# A nanobody against a Streptomyces membrane protein, residue by residue

The starting design is a nanobody that sits against the end of a helix and the adjoining loop and strand of its target, a TIGR04222 domain-containing membrane protein from an unclassified Streptomyces. All structures and outcomes here are predictions from a model, and none has been checked by experiment.

Target sequence: MDEYGADGYGPDVYEPDVYELARLAGGPHRVAEVALLRLRERGLVRVIGSRVRSEGPADAGSAPVERALTELCARGASLAMVLAELARGPEVARIGQGLRAARLLGRVRPNRPTAAGRRLVARARRGGAWPAYVFDGPPVLPDRLLRRAFTRAQPPVGGLGKALVRMGKALDRAEDRHDRSGDGQDGGHDGGHSCGGGGGGGGD

Starting nanobody: EVQLVESGGGVVQPGGSLRLSCVASRIIFRISSAAWYRQTPGNQRDWLATIISSGELFYADSVKGRFTVSRDNAKNTVYLQMNSLRPEDTALYYCRDNDEDYWGQGTLVTVSS

Backbone model:
Amino acid sequence: MDEYGADGYGPDVYEPDVYELARLAGGPHRVAEVALLRLRERGLVRVIGSRVRSEGPADAGSAPVERALTELCARGASLAMVLAELARGPEVARIGQGLRAARLLGRVRPNRPTAAGRRLVARARRGGAWPAYVFDGPPVLPDRLLRRAFTRAQPPVGGLGKALVRMGKALDRAEDRHDRSGDGQDGGHDGGHSCGGGGGGGGD
Amino acid sequence: EVQLVESGGGVVQPGGSLRLSCVASRIIFRISSAAWYRQTPGNQRDWLATIISSGELFYADSVKGRFTVSRDNAKNTVYLQMNSLRPEDTALYYCRDNDEDYWGQGTLVTVSS
């Protein structure tokens, strides 16, 4: 029965949705990125610098990941946090579960597509119906500021990356302590310069 | 600065059809996602239809089945085909680019016998 083979799809019913393709092409984080870019194109969210904001509720026809995204964005959240929270959320997990049940994702390496999953993605790419960012991610976006926002929102690659970030922050904190060397003191000085009024003044 | 320019409005009888067009004021600007809105005096703008970069289409319930949004990438033009027009469709119709939040000045559609 080629129509209902191991992939779980028949020739008359088969049409992968965009989030299944995103999951296969770039993992859970790609699903979050694609959901946000699609909602931005619909005018339902706005990316402003490193932050994202909901511009209105998702309608009843929106996918579960899109509704979850709109809720995460309701309070004007960090782009990186929204993407990370959505990527590890239950809506994205259900997409992966469905793809594993259809044998499009591996059971041992759950973020790796099977040969069937790779063929599905390749066919969808050749079909030309989906924007390149579904398959290749934010680096292919034409808007330079948007590309930079998503690049900065990428999860760390590995432990070395985290270590380098921690080291940079530690050096910054040490520099700040030096600038305040006379005055860990509480008396007389208002040491509060954290809210943007603190040019040089914090260092006394 | 970029503005969108709507055209194709006019006077039409109930049951009639019109096609609205939307282009950018600057040829270098490419419209990739766009929405149509309409507004009557004293009311907020109502969202009608959207086309996004994938070509996917979204419609408000009030116009579903009667209005069709489309895009011609070669002409950098977005269209709204309006069929089975009713007197309550009388409004000022706006095009919006959702990526950059650019708007047009609107084109008037009047449906009257």

Numbering runs sequentially along each chain and follows no antibody scheme. The target's helix carries R40, E41 and R42, its loop G43 and L44, and its strand R46. The binder's CDR2 gathers around E41 and R42 and reaches R38, W130 and P131, while S33 of CDR1 rests on E41. CDR3 spans the stretch from R40 to R46, with a salt bridge at each end.

## CDR2 and CDR3 around the helix end

The first mutant is I52T+D101E. In the binder, I52 of CDR2 lies against target E41 and R42, and D101 of CDR3 forms a salt bridge with target R46. The pair is predicted to bind far worse, so the starting design remains the parent sequence, the one on which mutants are built. No reliable pose emerges, and neither mutation can be blamed separately.

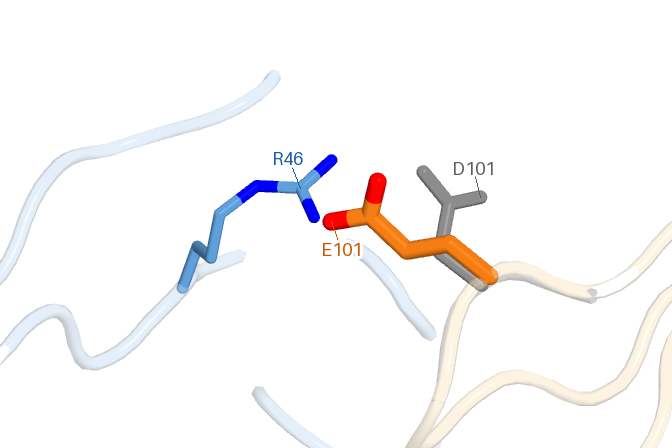
D101E near target R46, with the mutant laid onto the earlier pose, the old side chain gray, the new one orange and the target blue. The close-ups each come from a single predicted structure, whose polar contacts are dashed; the description keeps to bonds found in a majority of the models.

F58M replaces the CDR2 aromatic ring that rests on target R42. Predicted binding is far worse, and the binder cannot be placed with confidence. A flexible methionine may be a poor substitute for a flat ring against arginine.

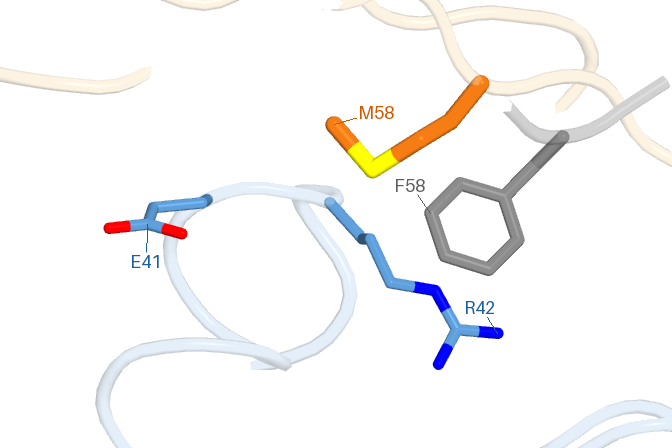
F58M beside target E41 and R42.

S53V+E56K alters two polar CDR2 residues. S53 hydrogen-bonds to target E41 through both backbone and side chain, while E56 pairs with target R38 and leans on W130. This mutant is predicted to bind far worse and has no dependable pose. Losing the hydroxyl or bringing a positive charge toward R38 could each be responsible.

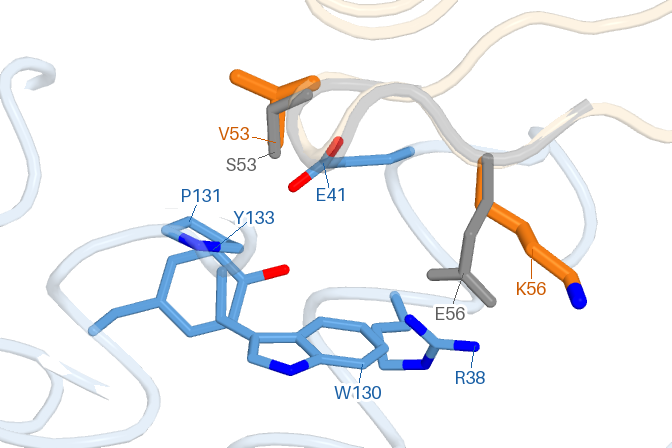
S53V+E56K laid onto the earlier pose, with target R38, E41, W130, P131 and Y133.

In CDR3, D99H changes an aspartate that holds target R40 by a salt bridge and a backbone hydrogen bond. The prediction is for much worse binding. The new contacts are uncertain, but a mostly neutral histidine would probably forfeit the charge pairing.

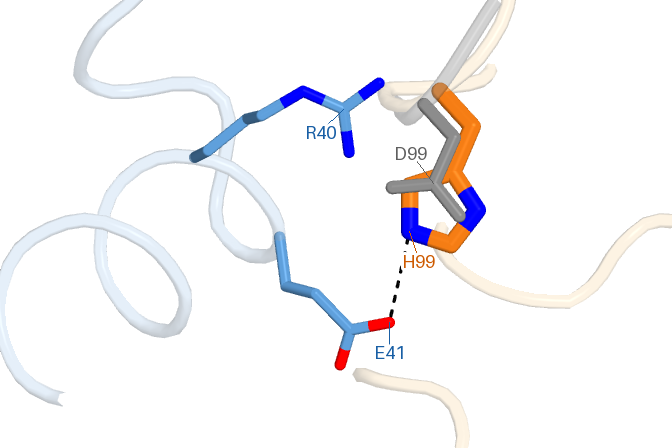
D99H beside target R40 and E41.

I52V trims one carbon from the binder side chain lying on target E41 and R42. It is predicted to bind worse, again without a trustworthy pose. In this parent sequence, the fit may depend on isoleucine's extra reach.

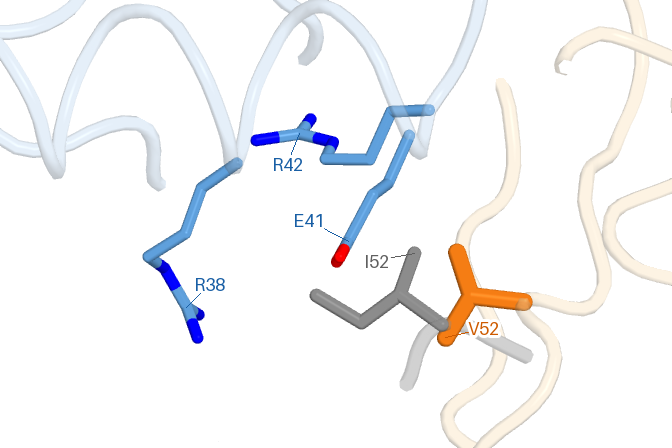
I52V with target R38, E41 and R42.

N98G removes a CDR3 side chain that hydrogen-bonds to the backbone of target E41 and touches R42 and G43. Binding is expected to be far worse, and no clear placement results. Glycine probably gives up those contacts and may also loosen the loop.

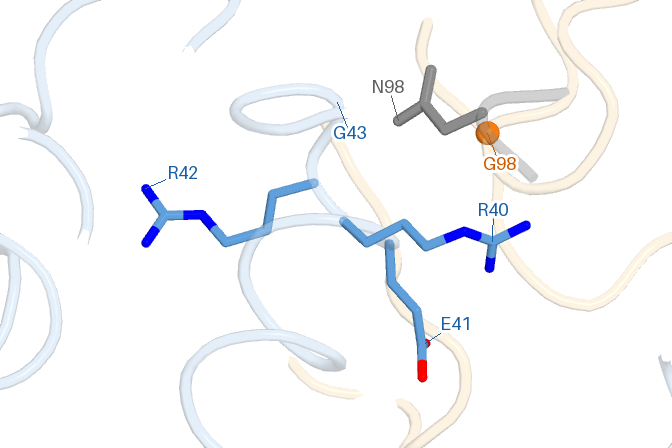
N98G laid onto the earlier pose, with target R40, E41, R42 and G43.

## CDR1 and the center of the interface

F29S exchanges a CDR1 phenylalanine that has no lasting contact with the target. The mutant is predicted to bind better and becomes the parent sequence. S29 makes no steady contact either, and binder S54 loses its contact with target P131, so the contacts do not explain the gain.

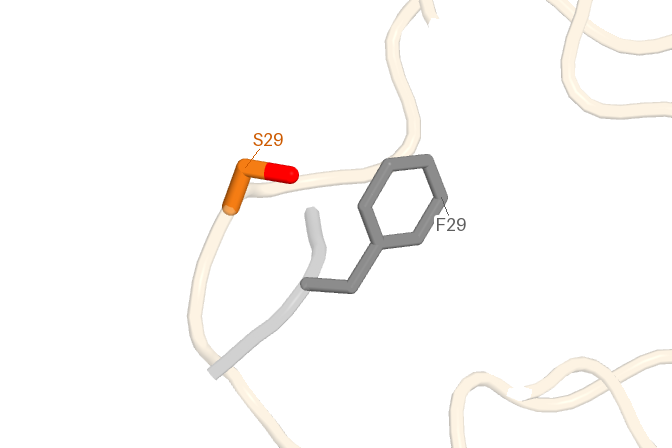
F29S, with no target residue near enough to draw.

Next comes N98V, where the binder's asparagine still bonds to the backbone of target E41 and touches G43. Predicted binding is worse, and the mutation is set aside. Valine lies against E41 and G43 in a shifted pose. Framework residues Y37 and W47 gain hydrogen bonds to the target backbone at G43 and R42, respectively, and W47 meets target L44. However, binder S33 and S53 let go of E41, a loss that may outweigh those gains here.

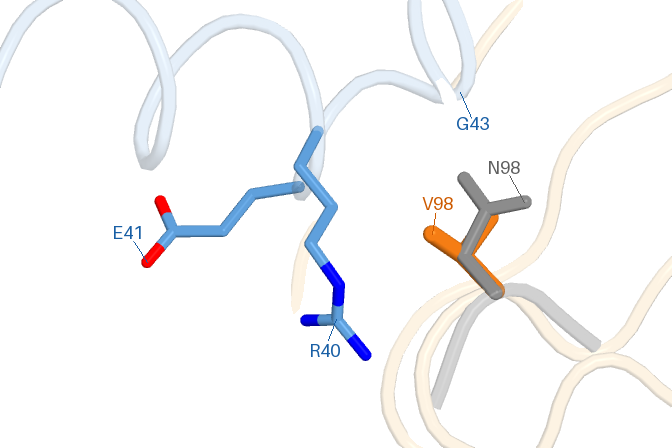
N98V with target R40, E41 and G43, the old binder laid onto the new pose.

T50G strips away a CDR2 side chain that only grazes target E41 and R42. This mutant is predicted to bind better, and T50G joins F29S in the parent sequence. G50 just brushes R42, and the pose shifts. Binder Y37 and W47 bond to the target backbone at G43 and R42, and Y37 also meets target E55. The binder gives up the contacts of S33 with E41 and S54 with W130, along with the E56 salt bridge to R38. Removing threonine plausibly lets the framework settle against the target while S53 keeps its hold on E41.

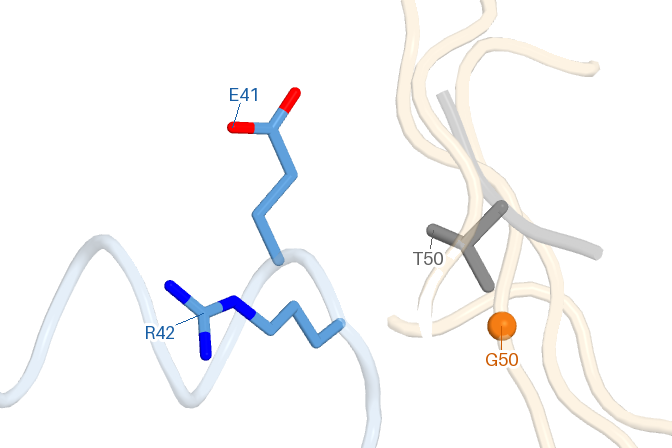
T50G beside target E41 and R42.

I52T is now tried alone, with the isoleucine still resting on target E41 and R42. Predicted binding is essentially unchanged, and the parent sequence stays. Threonine keeps only the E41 contact, which suggests that reaching R42 from here matters little in the shifted pose.

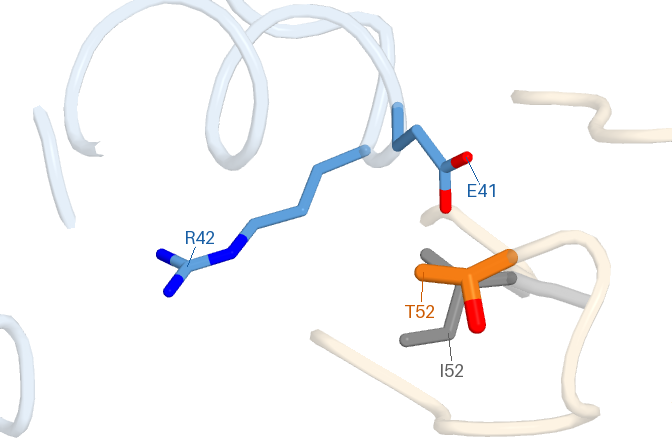
I52T beside target E41 and R42.

I52T+N98V combines that mutation with replacement of the asparagine bonded to the backbone of target E41. Together they are predicted to bind better, and both are carried forward. T52 touches E41, V98 fits against E41 and G43, and framework Q44 gains a hydrogen bond to target R53. Because I52T alone makes little difference, valine appears to supply the gain in this setting. Its earlier setback suggests that its nonpolar packing pays off only alongside G50, T52 or both.

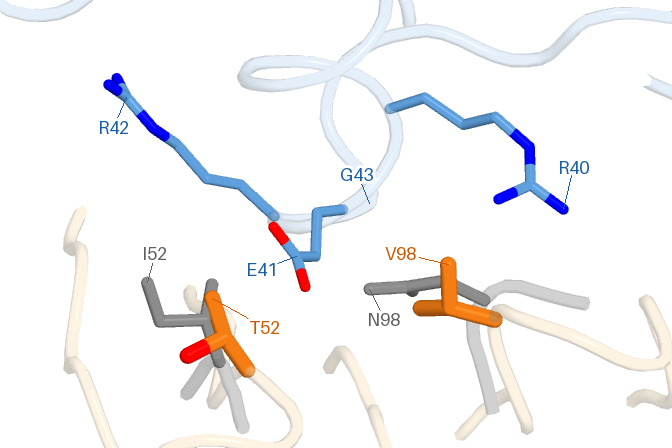
I52T+N98V with target R40, E41, R42 and G43.

## The R46 strand and the surrounding binder loops

D101N turns the CDR3 aspartate paired with target R46 into a neutral amide of similar size. The mutant is predicted to bind far worse. N101 scarcely reaches R46, and binder W103 also loses its contact with that arginine. With shape nearly preserved, the missing charge is the likely cause.

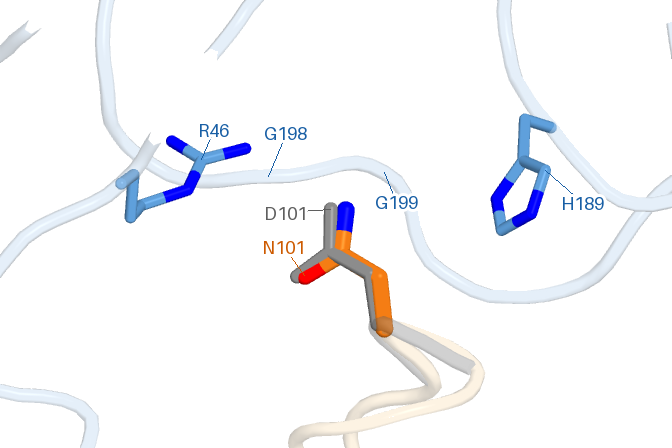
D101N with target R46, H189, G198 and G199, the old binder laid onto the new pose.

D101E instead lengthens the acidic partner of R46 by one carbon. It is predicted to bind about as well as the parent sequence, which keeps D101. Glutamate only skims target R46 and V47, and the hydrogen bonds from binder Q44 to R53 and from the binder's S53 side chain to E41 disappear. Set beside D101N, this suggests that negative charge near R46 matters more than an exact salt bridge.

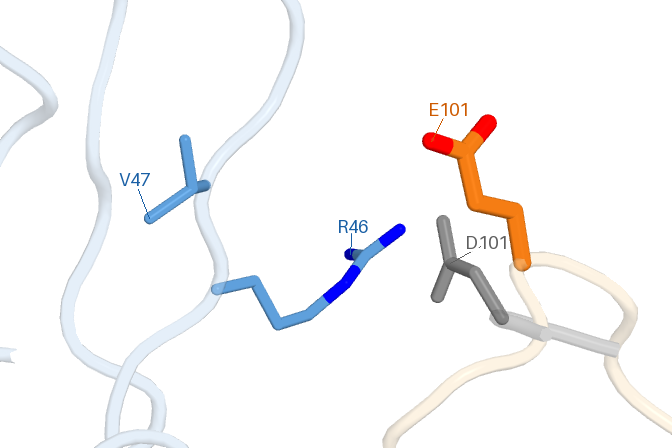
D101E beside target R46 and V47.

Back in CDR1, R30I replaces an arginine with no consistent target contact. Predicted binding stays about level, and the mutation is not kept. Isoleucine finds no steady partner either, which probably explains the indifference.

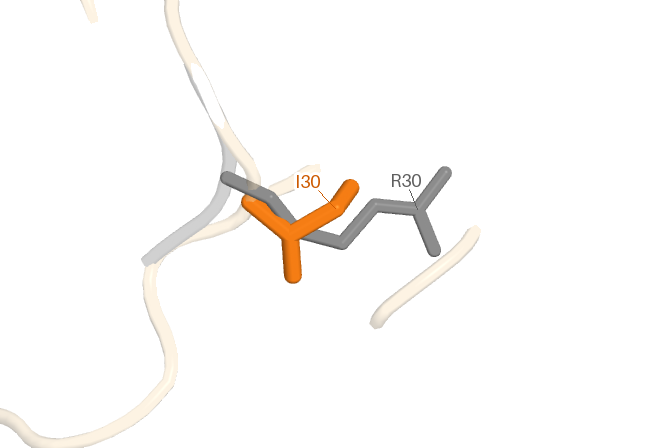
R30I, with the old binder laid onto the new pose and no target residue near enough to draw.

F58Y adds a hydroxyl to the CDR2 ring lying on target R42. This mutant is predicted to bind worse. Tyrosine still rests on R42, so the contacts offer no clear reason, although the hydroxyl may be costly to bury.

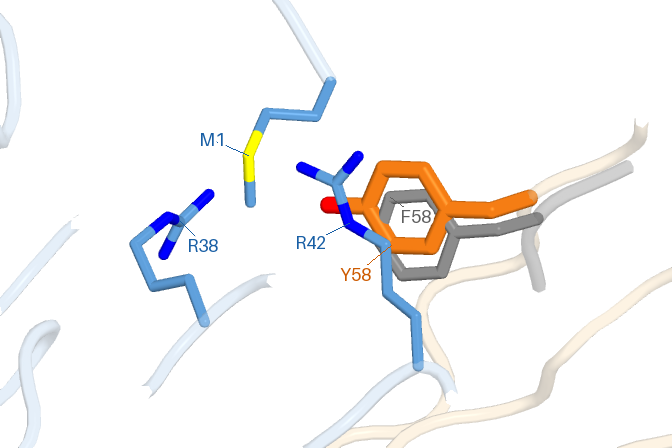
F58Y with target M1, R38 and R42.

R96A shortens a CDR3 arginine that lies against target R46 despite their shared positive charge. Predicted binding is far worse, with no reliable pose. Arginines can stack when nearby acids offset their charge, so R96 may provide useful packing, or it may support the shape of CDR3.

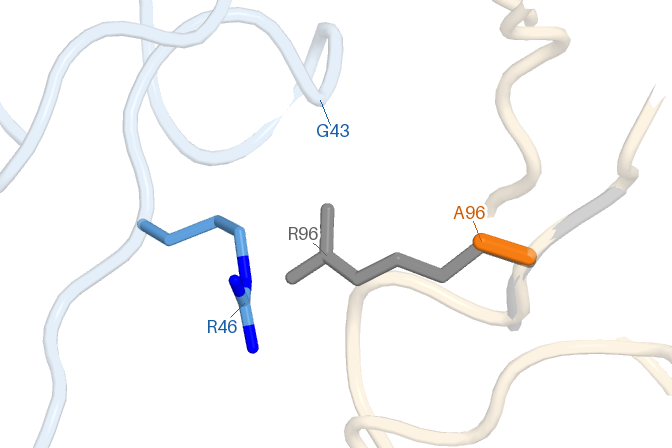
R96A laid onto the earlier pose, with target G43 and R46.

## The interface as a whole

The best design carries F29S+T50G+I52T+N98V. It is predicted to bind far better than the starting design, and its interface is modelled with confidence.

Final nanobody: EVQLVESGGGVVQPGGSLRLSCVASRIISRISSAAWYRQTPGNQRDWLAGITSSGELFYADSVKGRFTVSRDNAKNTVYLQMNSLRPEDTALYYCRDVDEDYWGQGTLVTVSS

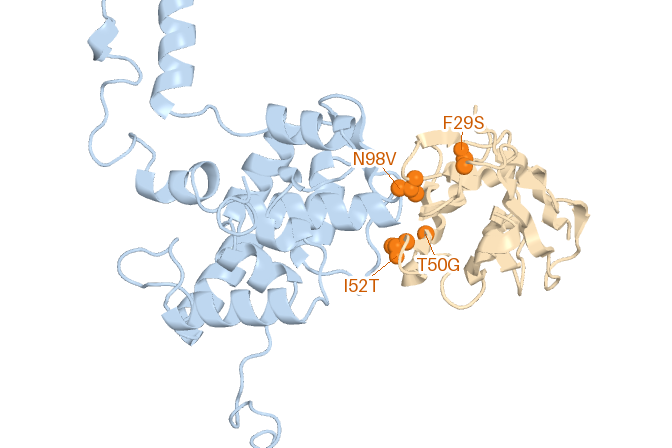
The final complex, with the target pale blue, the binder pale orange and the side chains that differ from the start as orange spheres.

The predictions favor a binder that meets target R40 and R46 with acids at positions 99 and 101, and flanks R46 with R96 and W103. At the helix end they favor phenylalanine at 58 against target R42, with serine at 53 bonding to target E41. Glycine at 50 goes with a pose in which framework Y37 and W47 bond to the target backbone. In that pose, threonine at 52 and valine at 98 together suit the surface of E41 and G43. The framework extends the final interface through Q44 to target R53, W47 to E55, D61 to A60 and K64 to D59, though no mutant tests these contacts. Serine is preferred to phenylalanine at 29 for reasons that remain unclear.

The predictions disfavor neutralizing the acid at 99 or 101, replacing F58 with methionine or tyrosine, cutting position 98 to glycine, and combining S53V with E56K. They also argue against removing R96 merely because it sits near a like charge. At positions 52 and 98, the preferred side chain appears to depend on its neighbors, so a mutation there is worth revisiting once the pose changes.